Designing a minibinder against a Planctomycetia bis(5'-nucleosyl)-tetraphosphatase

The starting design is a 64-residue minibinder that lays its third strand alongside a strand of its target, the asymmetrical bis(5'-nucleosyl)-tetraphosphatase from Planctomycetia. All structures and binding effects here come from computer models, and none has been measured.

Target sequence: MGKDSEPIRAAGVLLFRQTPGREFLLMRHPDRWDLPKGHLEPGESEEQAALRELEEETGIPREAVRLDPRFRYESRYEVRPRRQPNRWVPKVLAIFLGELVEPHEVHVTEHDSYRWWPWPPQASIQKMAIDPLLKAVADYWQEPLRWGESDGEDLHEDRR

Starting binder: MKRKILRFKNKDGEVVLTITVDFYWKGGRFMVRATPYVLNPKKLNRKMLAELLALDSLTFEIEQ

Here is the predicted structure of the unmutated complex.
């Protein structure tokens, strides 16, 4: 195990609640939606980091969240540092499914705001960063997504 | 194993980014791996860059 073979690692939670319908939590930046997430600390598992970052960013205690042990989504990236052009450094963001086991308020710490989105969402949210994750969850749950008529193009980026 | 390829086009119809999504089972866990590839970094716009930052990494080569 060399330092150059270790991925840069982050983890986050796609958090669901059922009250009365199923909803998932996204956090708002000025120009995008994102999940609660952040980098792993030394000695942490991905699941530990995901739950810690959720608590830090929303105030939801990790004890109130049950992660699904049978689902893991990752975004895996590779970069070549300028100083070491023959090396690829992987970057990995791991995302887990979580469910609130009791009601909790969201207390935003680092983001502009938050929203609980209905599941299934009625339209595309973010074609590169969010929609692929949501479609993967739909496949996992065997609940195919149907994004209104305008949501049928997962091969097209919406330009404005 | 199942693979989907998502292609993202700029205003001129050029594919500038792909995301390869692989699905597989490992040890009873449903695994999904999404791998973005930037085909033309000069054609990425600010919105595309913002979404890639939300993925918490970039996969194109670092400028030499």
């Amino acid at each position: 195990m060399g330092k150059d073979s270790e991925p840069i690692r982050a983890a986050g939670v796609l958090l669901f609640r059922q009250t009365p319908g199923r909803e998932f939590l996204l956090m708002r930046h000025p120009d995008r939606w994102d999940l609660p997430k952040g980098h792993l600390e030394p000695g942490e598992s991905e699941e530990q980091a995901a739950l810690r970052e959720l608590e830090e960013e929303t105030g939801i205690p990790r004890e109130a969240v049950r992660l699904d042990p049978r689902f893991r989504y990752e975004s895996r990236y590779e970069v070549r540092p300028r100083r070491q052009p023959n090396r690829w450094v992987p970057k990995v963001l791991a995302i887990f499914l979580g469910e609130l086991v009791e009601p909790h308020e969201v207390h935003v710490t680092e983001h502009d705001s938050y929203r609980w989105w209905p599941w299934p969402p009625q339209a595309s949210i973010q074609k590169m960063a969010i929609d692929p994750l949501l479609k993967a969850v739909a496949d996992y749950w065997q609940e195919p997504l149907r994004w209104g008529e305008s949501d049928g193009e997962d091969l097209h980026e919406d330009r404005r | 194993m199942k693979r989907k390829i998502l292609r993202f086009k700029n205003k001129d119809g050029e594919v500038v980014l792909t995301i390869t999504v692989d699905f597989y089972w490992k040890g009873g866990r449903f695994m999904v791996r999404a791998t973005p590839y930037v085909l033309n970094p000069k054609k990425l716009n600010r919105k595309m860059l913002a979404e890639l930052l939300a993925l918490d990494s970039l996969t194109f080569e670092i400028e030499q």

Binder F30, V32 and A34 make backbone hydrogen bonds with target R70, R72, E74 and R76. Binder F8, L17, I19, M48 and E51 gather around target M128, and E51 also hydrogen-bonds to the backbone there. Binder P36, L55 and S57 rest against target Y77. Salt bridges join binder K2 and K4 to target D139, binder R29 to target E47, and binder R33 to target E74.

Each mutant carries substitutions in the binder and is compared with the template, meaning the best design so far.

Q: Where does E51R+D56T land relative to the template?

A: Far below it in predicted binding, and the model cannot place it reliably. Binder E51, in the first helix, had hydrogen-bonded to the backbone of target M128 and A129, while loop residue D56 only grazed the target. Both acidic groups go at once, so neither can be blamed individually.

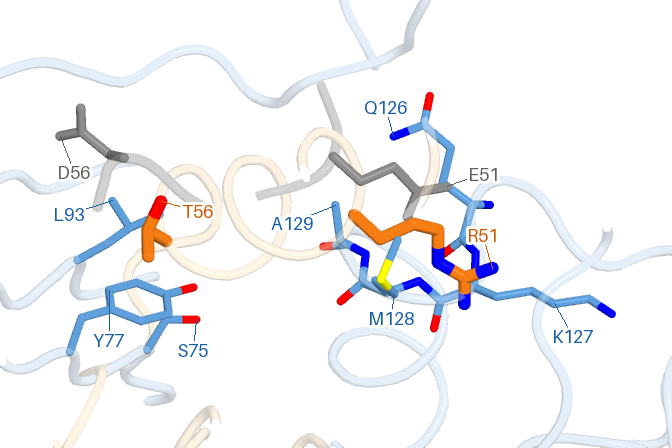
E51R+D56T overlaid on the earlier binding position near target Y77 and M128, with old side chains gray, new ones orange and target residues blue. Each close-up shows one of several predicted models, with close polar atoms joined by dashes; the text follows the consensus of the predictions, so the two can differ.

Q: Does R7Q+K9M hold on to the target more tightly?

A: Seemingly not; its predicted grip loosens sharply, with no dependable placement. In the binder's first strand, R7 had only brushed target D154, L155 and H156, and K9 had no lasting contact. The pair removes positive charge, but such faint contacts do not explain the drop.

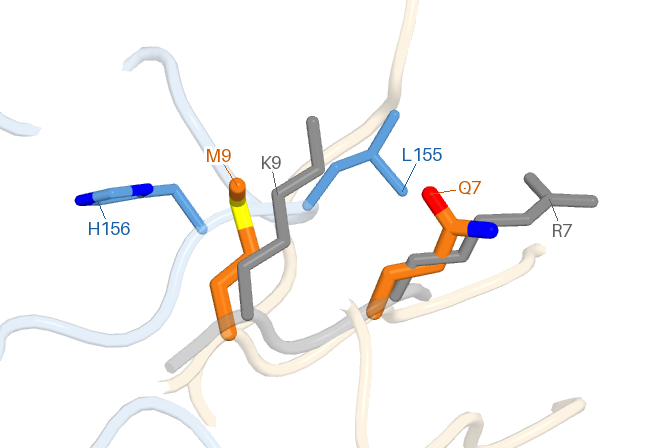
R7Q+K9M overlaid on the earlier binding position near target L155 and H156.

Q: Does I62P help, hurt or make no difference?

A: It is predicted to be neutral. Position 62, in the binder's second helix, has no persistent target contact with either residue, which may be why a helix-breaking proline is tolerated. Binder L55 loses touch with target Y77 at no evident cost.

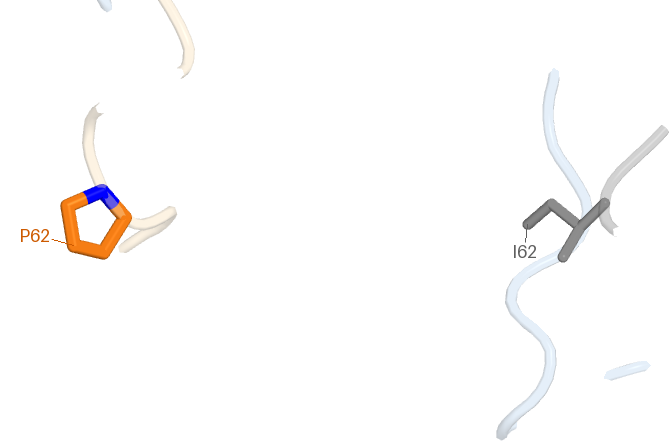
I62P with the old binder overlaid on the new binding position, and no target residue near enough to show.

Q: Where does E51W+E63H land?

A: Far below the template, by prediction, with no trustworthy fit. Binder E63, in the second helix, had scarcely reached target R82, whereas E51 lay against target Q126 and M128. Both mutants lacking E51 have now fared badly, which casts suspicion on that position without isolating it.

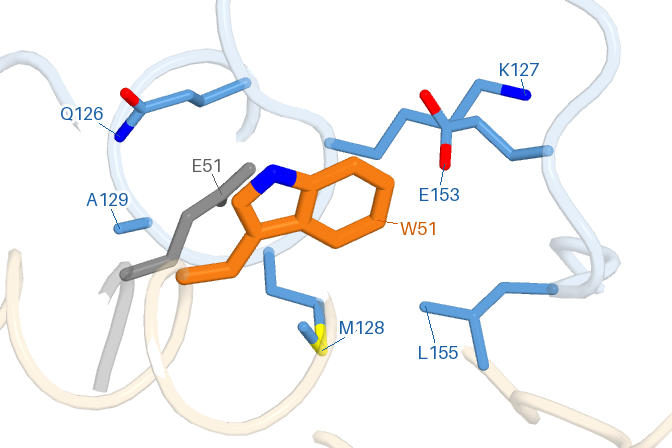
E51W beside target Q126, K127, M128 and A129.

Q: Does L6V tighten the hold?

A: Seemingly not; the computed grip stays similar. The shorter valine in the binder's first strand gives up leucine's contacts with target P132 and L155. Meanwhile binder L52 meets target M128 and binder F60 meets target V79, perhaps making up the difference.

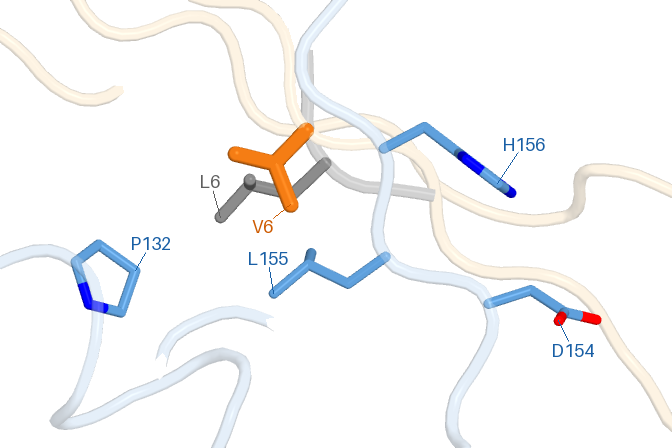
L6V near target P132 and L155.

Q: How does R29K+L55V rate?

A: It is predicted to hurt greatly, and the model finds no convincing placement. Binder R29, in the third strand, had bridged to target E47 and hydrogen-bonded to the backbone of target P69; binder L55 had touched target Y77 and A129. Lysine offers fewer hydrogen bonds than arginine, and valine suits helices less than leucine, so either could contribute.

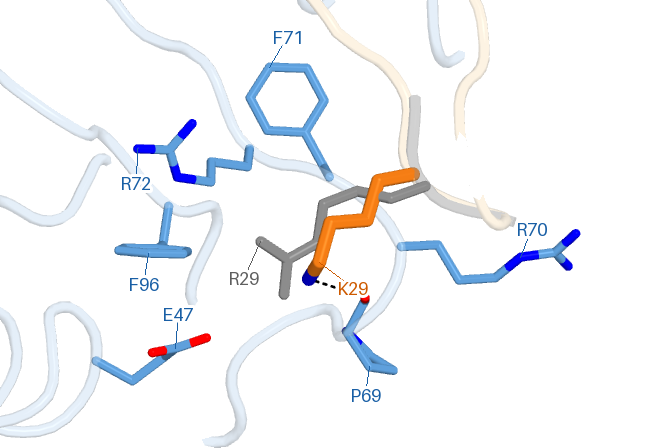
R29K among target E47, P69, R70 and R72.

Q: Where does L53A stand against the template?

A: Above it in predicted binding, so it becomes the new template. Leucine at this first-helix position had no stable target contact, and alanine just grazes target R32. Binder L58 gains contact with target H39, while binder K2 loses its bridge to target D139. Removing bulk may let the helix settle better, though the contacts give no clear explanation.

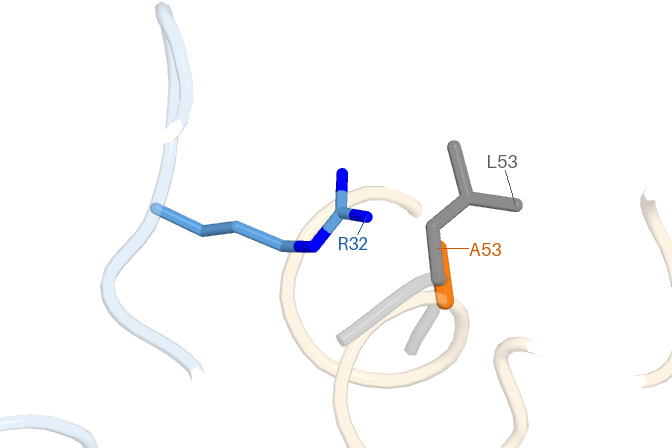
L53A beside target R32.

Q: Does E51R alone grip more tightly?

A: Seemingly not; the modelled grip is far looser. Arginine still touches target M128, but glutamate's contact with target Q126 and its hydrogen bonds to the backbone of target K127 and M128 disappear. This loop probably needs a carboxylate to accept bonds from its backbone NH groups, which neither the arginine nor the earlier tryptophan side chain can supply.

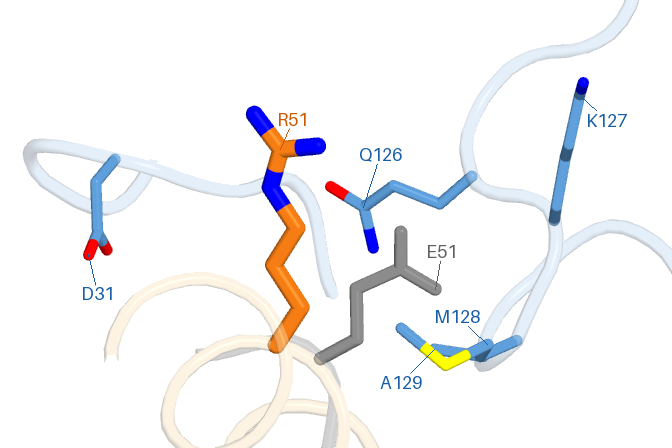
E51R beside target Q126, K127, M128 and A129.

Q: Is L55E helpful, harmful or neutral?

A: Neutral, in the prediction. The binder shifts, and this first-helix position trades contact with target A129 for glancing approaches to target R32, K37, H39 and K91. Binder L58 also leaves target H39. The mostly basic surroundings may accommodate glutamate well enough to offset the lost hydrophobic contact.

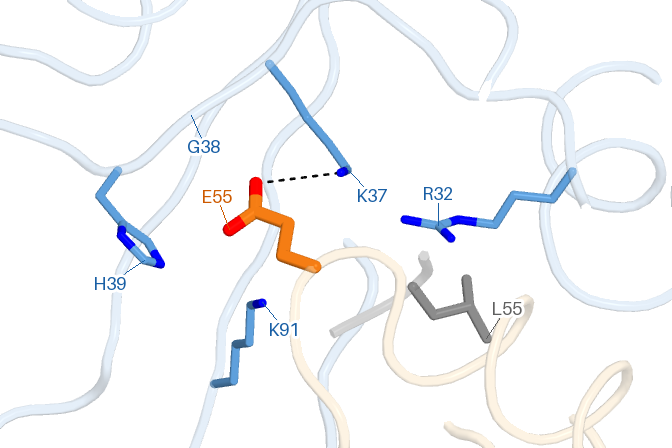
L55E near target R32, K37, H39 and K91, with the old binder overlaid on the new binding position.

Q: Where does L6P+A54R fall?

A: Below the template in predicted binding. Proline in the binder's first strand loses target P132 and L155, contacts that L6V shed harmlessly, but it may also distort the strand. In the first helix, binder R54 keeps the backbone bond to target K37 and reaches target H29, yet puts positive charge beside target R32. Binder R7 gains a bridge to target D154, while binder E51 loses its bond to target K127. Either substitution could be responsible.

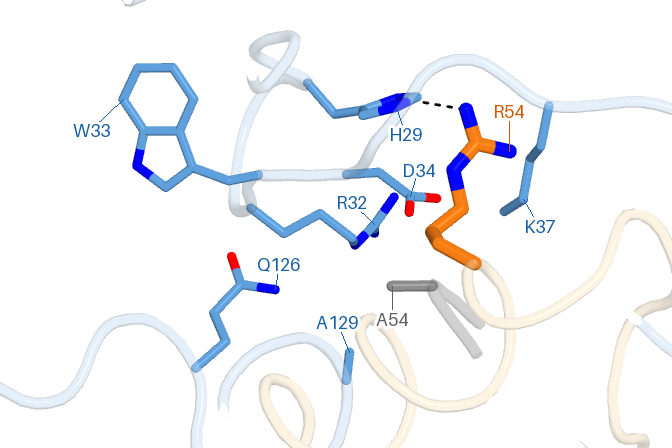
A54R near target H29, R32 and K37.

Q: Does F8Y+A34G hold on more firmly?

A: Seemingly not; the predicted hold is far weaker, and its position is uncertain. Binder F8 had lain against target K127 and M128, and binder A34 had touched target Y73 while pairing with target E74 and R76. A hydroxyl might be unwelcome in the hydrophobic cluster, or glycine might loosen the paired strand; this mutant cannot distinguish the two.

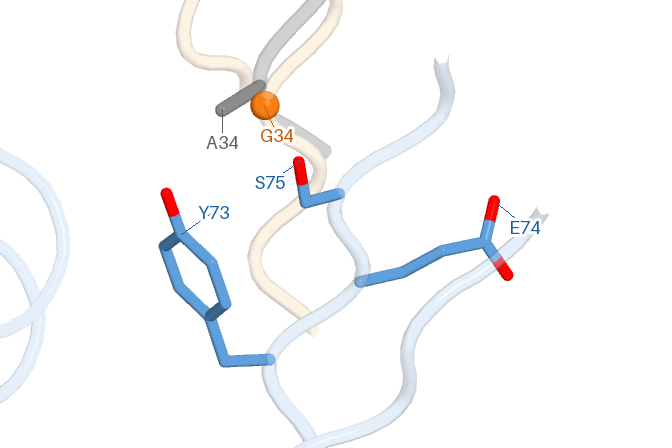
A34G beside target Y73, E74 and S75.

Q: What is the verdict on P36Y?

A: It is predicted to help greatly and is carried forward. Proline in the binder's third strand had rested on target Y77. Tyrosine has the backbone NH that proline lacks, and it extends the strand pairing with target R76. It also lies against target M128 and hydrogen-bonds to that residue's backbone. The gain plausibly comes from one residue tying the paired strand to the M128 loop.

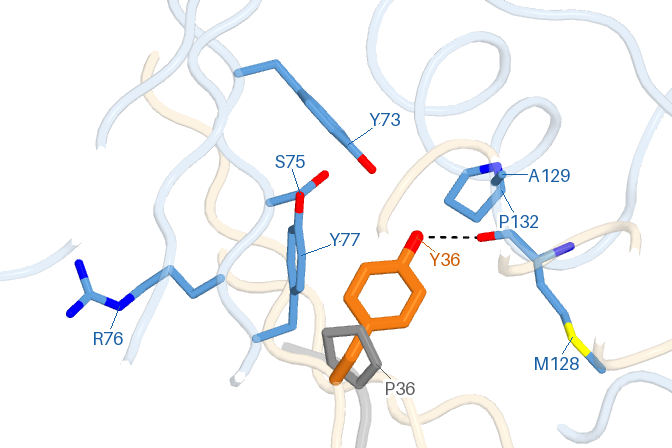
P36Y among target R76, Y77, M128 and A129.

Q: Where does T59L+E63Y land?

A: Above the template in predicted binding, and both substitutions are kept. In the binder's second helix, position 59 moves from target V79 to Y77, and position 63 swaps a salt bridge with target R82 for contact with target W88. Binder D56 also gains a hydrogen bond to target Y77. Hydrophobic side chains seem to suit this aromatic patch, although the credit belongs to the pair.

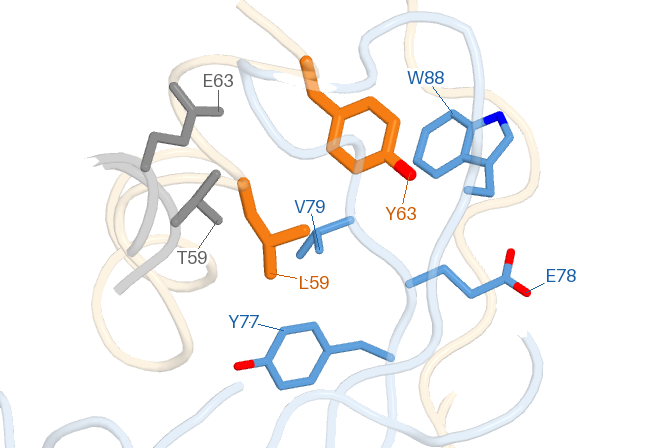
T59L+E63Y near target Y77, V79 and W88, with the old binder overlaid on the new binding position.

Q: Does V15L strengthen the grip?

A: Seemingly not; the expected grip is about the same. Neither valine nor leucine in this binder loop keeps any contact with the target, so the added carbon probably has nothing to act on.

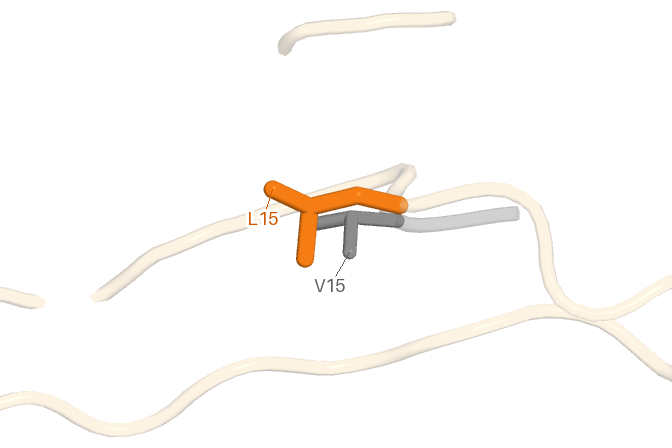
V15L, with no target residue near enough to show.

Q: Does A53L help or hurt?

A: It hurts predicted binding. Alanine in the binder's first helix now sits against target R32, which the restored leucine only skims. Despite some new contacts elsewhere, binder L6, L52 and Y63 lose touch with target P132, M128 and W88, respectively. The position has now been changed in both directions, and both results favor the smaller residue, perhaps because it lets the helix seat properly.

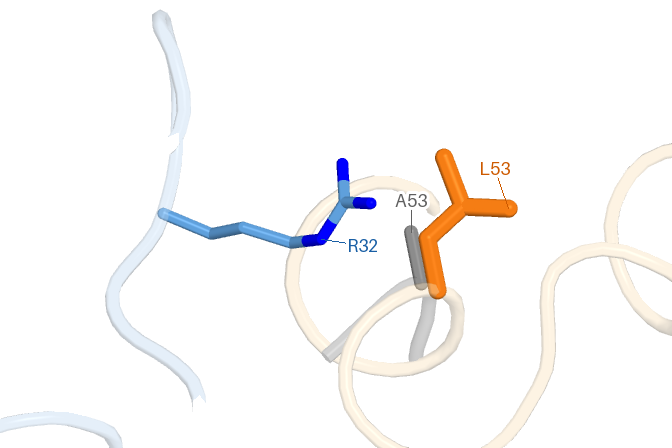
A53L beside target R32.

Q: Where does R29K+A34E sit relative to the template?

A: Below it, by prediction. Binder K29 still touches target R70 but loses arginine's bridge to target E47 and its contact with target R72. Binder E34 preserves the strand pairing and adds hydrogen bonds to target Y73 and S75. Both mutants containing R29K have declined, making the lost bridge a reasonable suspect, but burying glutamate's charge could also be costly.

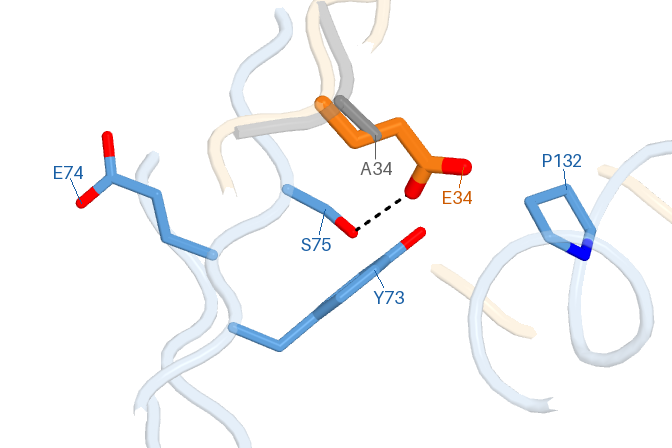
A34E near target Y73, E74 and S75.

Q: Does V32I hold the target more tightly?

A: Seemingly not; the modelled grip is similar. Isoleucine in the binder's third strand retains the backbone bonds to target R72 and E74 and the contacts with target Y73 and A136, and also reaches target F71. Both residues are branched, hydrophobic and comfortable in strands, which probably makes them interchangeable here.

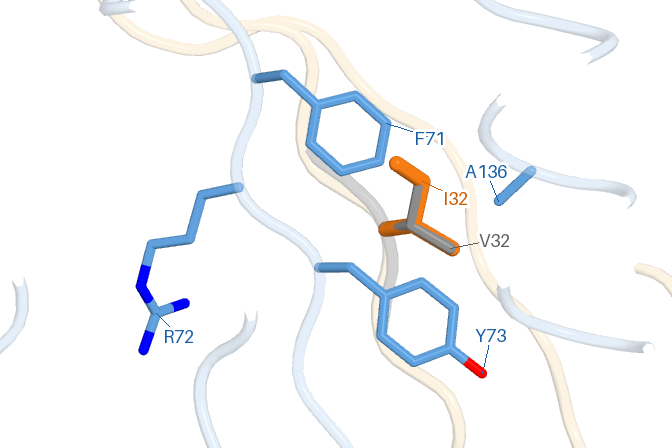
V32I among target F71, Y73 and A136.

Q: How does F8V+L52T rate?

A: It is predicted to hurt badly. Binder V8 loses target K127 and picks up target L155, and both it and first-helix T52 still touch target M128. Farther away, binder D56, I62 and Y63 lose their links to target Y77, R80 and W88, respectively. Smaller side chains may enclose M128 less well, though their individual effects are unknown.

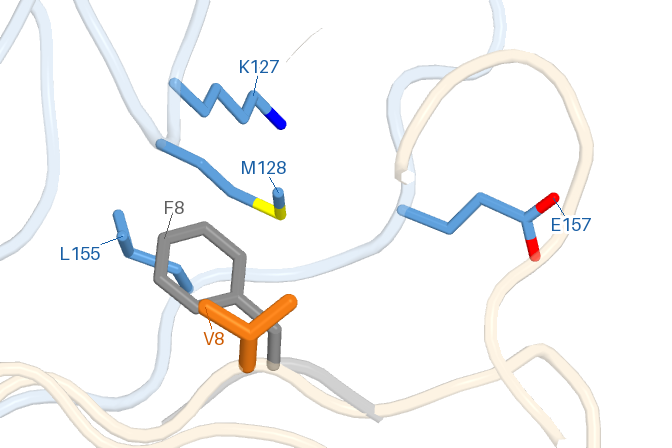
F8V near target K127, M128 and L155.

Q: Where does A54R alone land?

A: Below the template in predicted binding. Arginine bridges to target D34 and hydrogen-bonds to the backbone of target A129, but alanine's backbone bond to target K37 goes. Binder Y36 loses its packing against target M128, binder A50 leaves target D31, and binder D56 loses its bond to target Y77. Both mutants with arginine here decline, suggesting that a long side chain disturbs more than it adds.

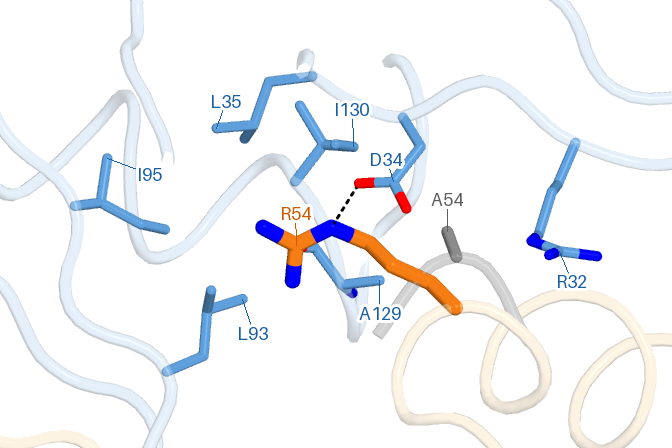
A54R near target R32, D34 and A129.

The best design overall is P36Y+L53A+T59L+E63Y. Its predicted binding is far better than that of the starting design, and the model places it with confidence.

Final binder: MKRKILRFKNKDGEVVLTITVDFYWKGGRFMVRATYYVLNPKKLNRKMLAELAALDSLLFEIYQ

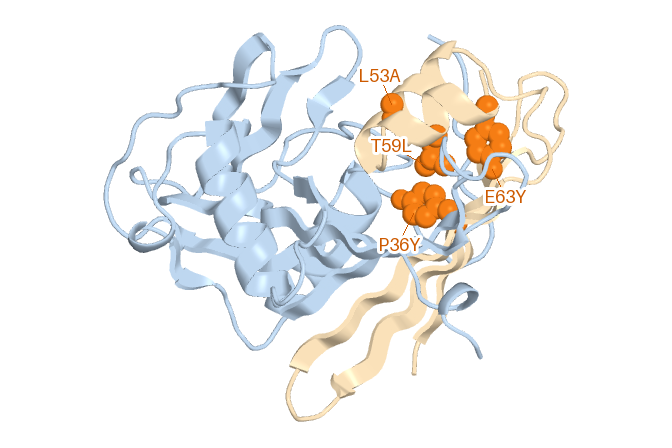
The final complex, with the target pale blue, the binder pale orange and the side chains that differ from the start shown as orange spheres.

The predictions favor a binder strand paired with target R70 through R76. That strand carries valine or isoleucine at binder position 32 and tyrosine at 36, which extends the pairing and reaches the target's M128 loop. That loop appears to want glutamate at binder position 51 for its backbone, and hydrophobic side chains around the methionine. Binder F8, L52, R29 and A34 look worth keeping, although each was changed only alongside another substitution.

The models also favor alanine at binder positions 53 and 54, near target R32 and K37, and the combination of binder L59 and Y63 against target Y77 and W88. They argue against arginine at binder positions 51 and 54 and leucine at 53. Above all, they suggest judging a substitution by the whole interface, since even a new salt bridge can come with weaker predicted binding when established contacts are lost.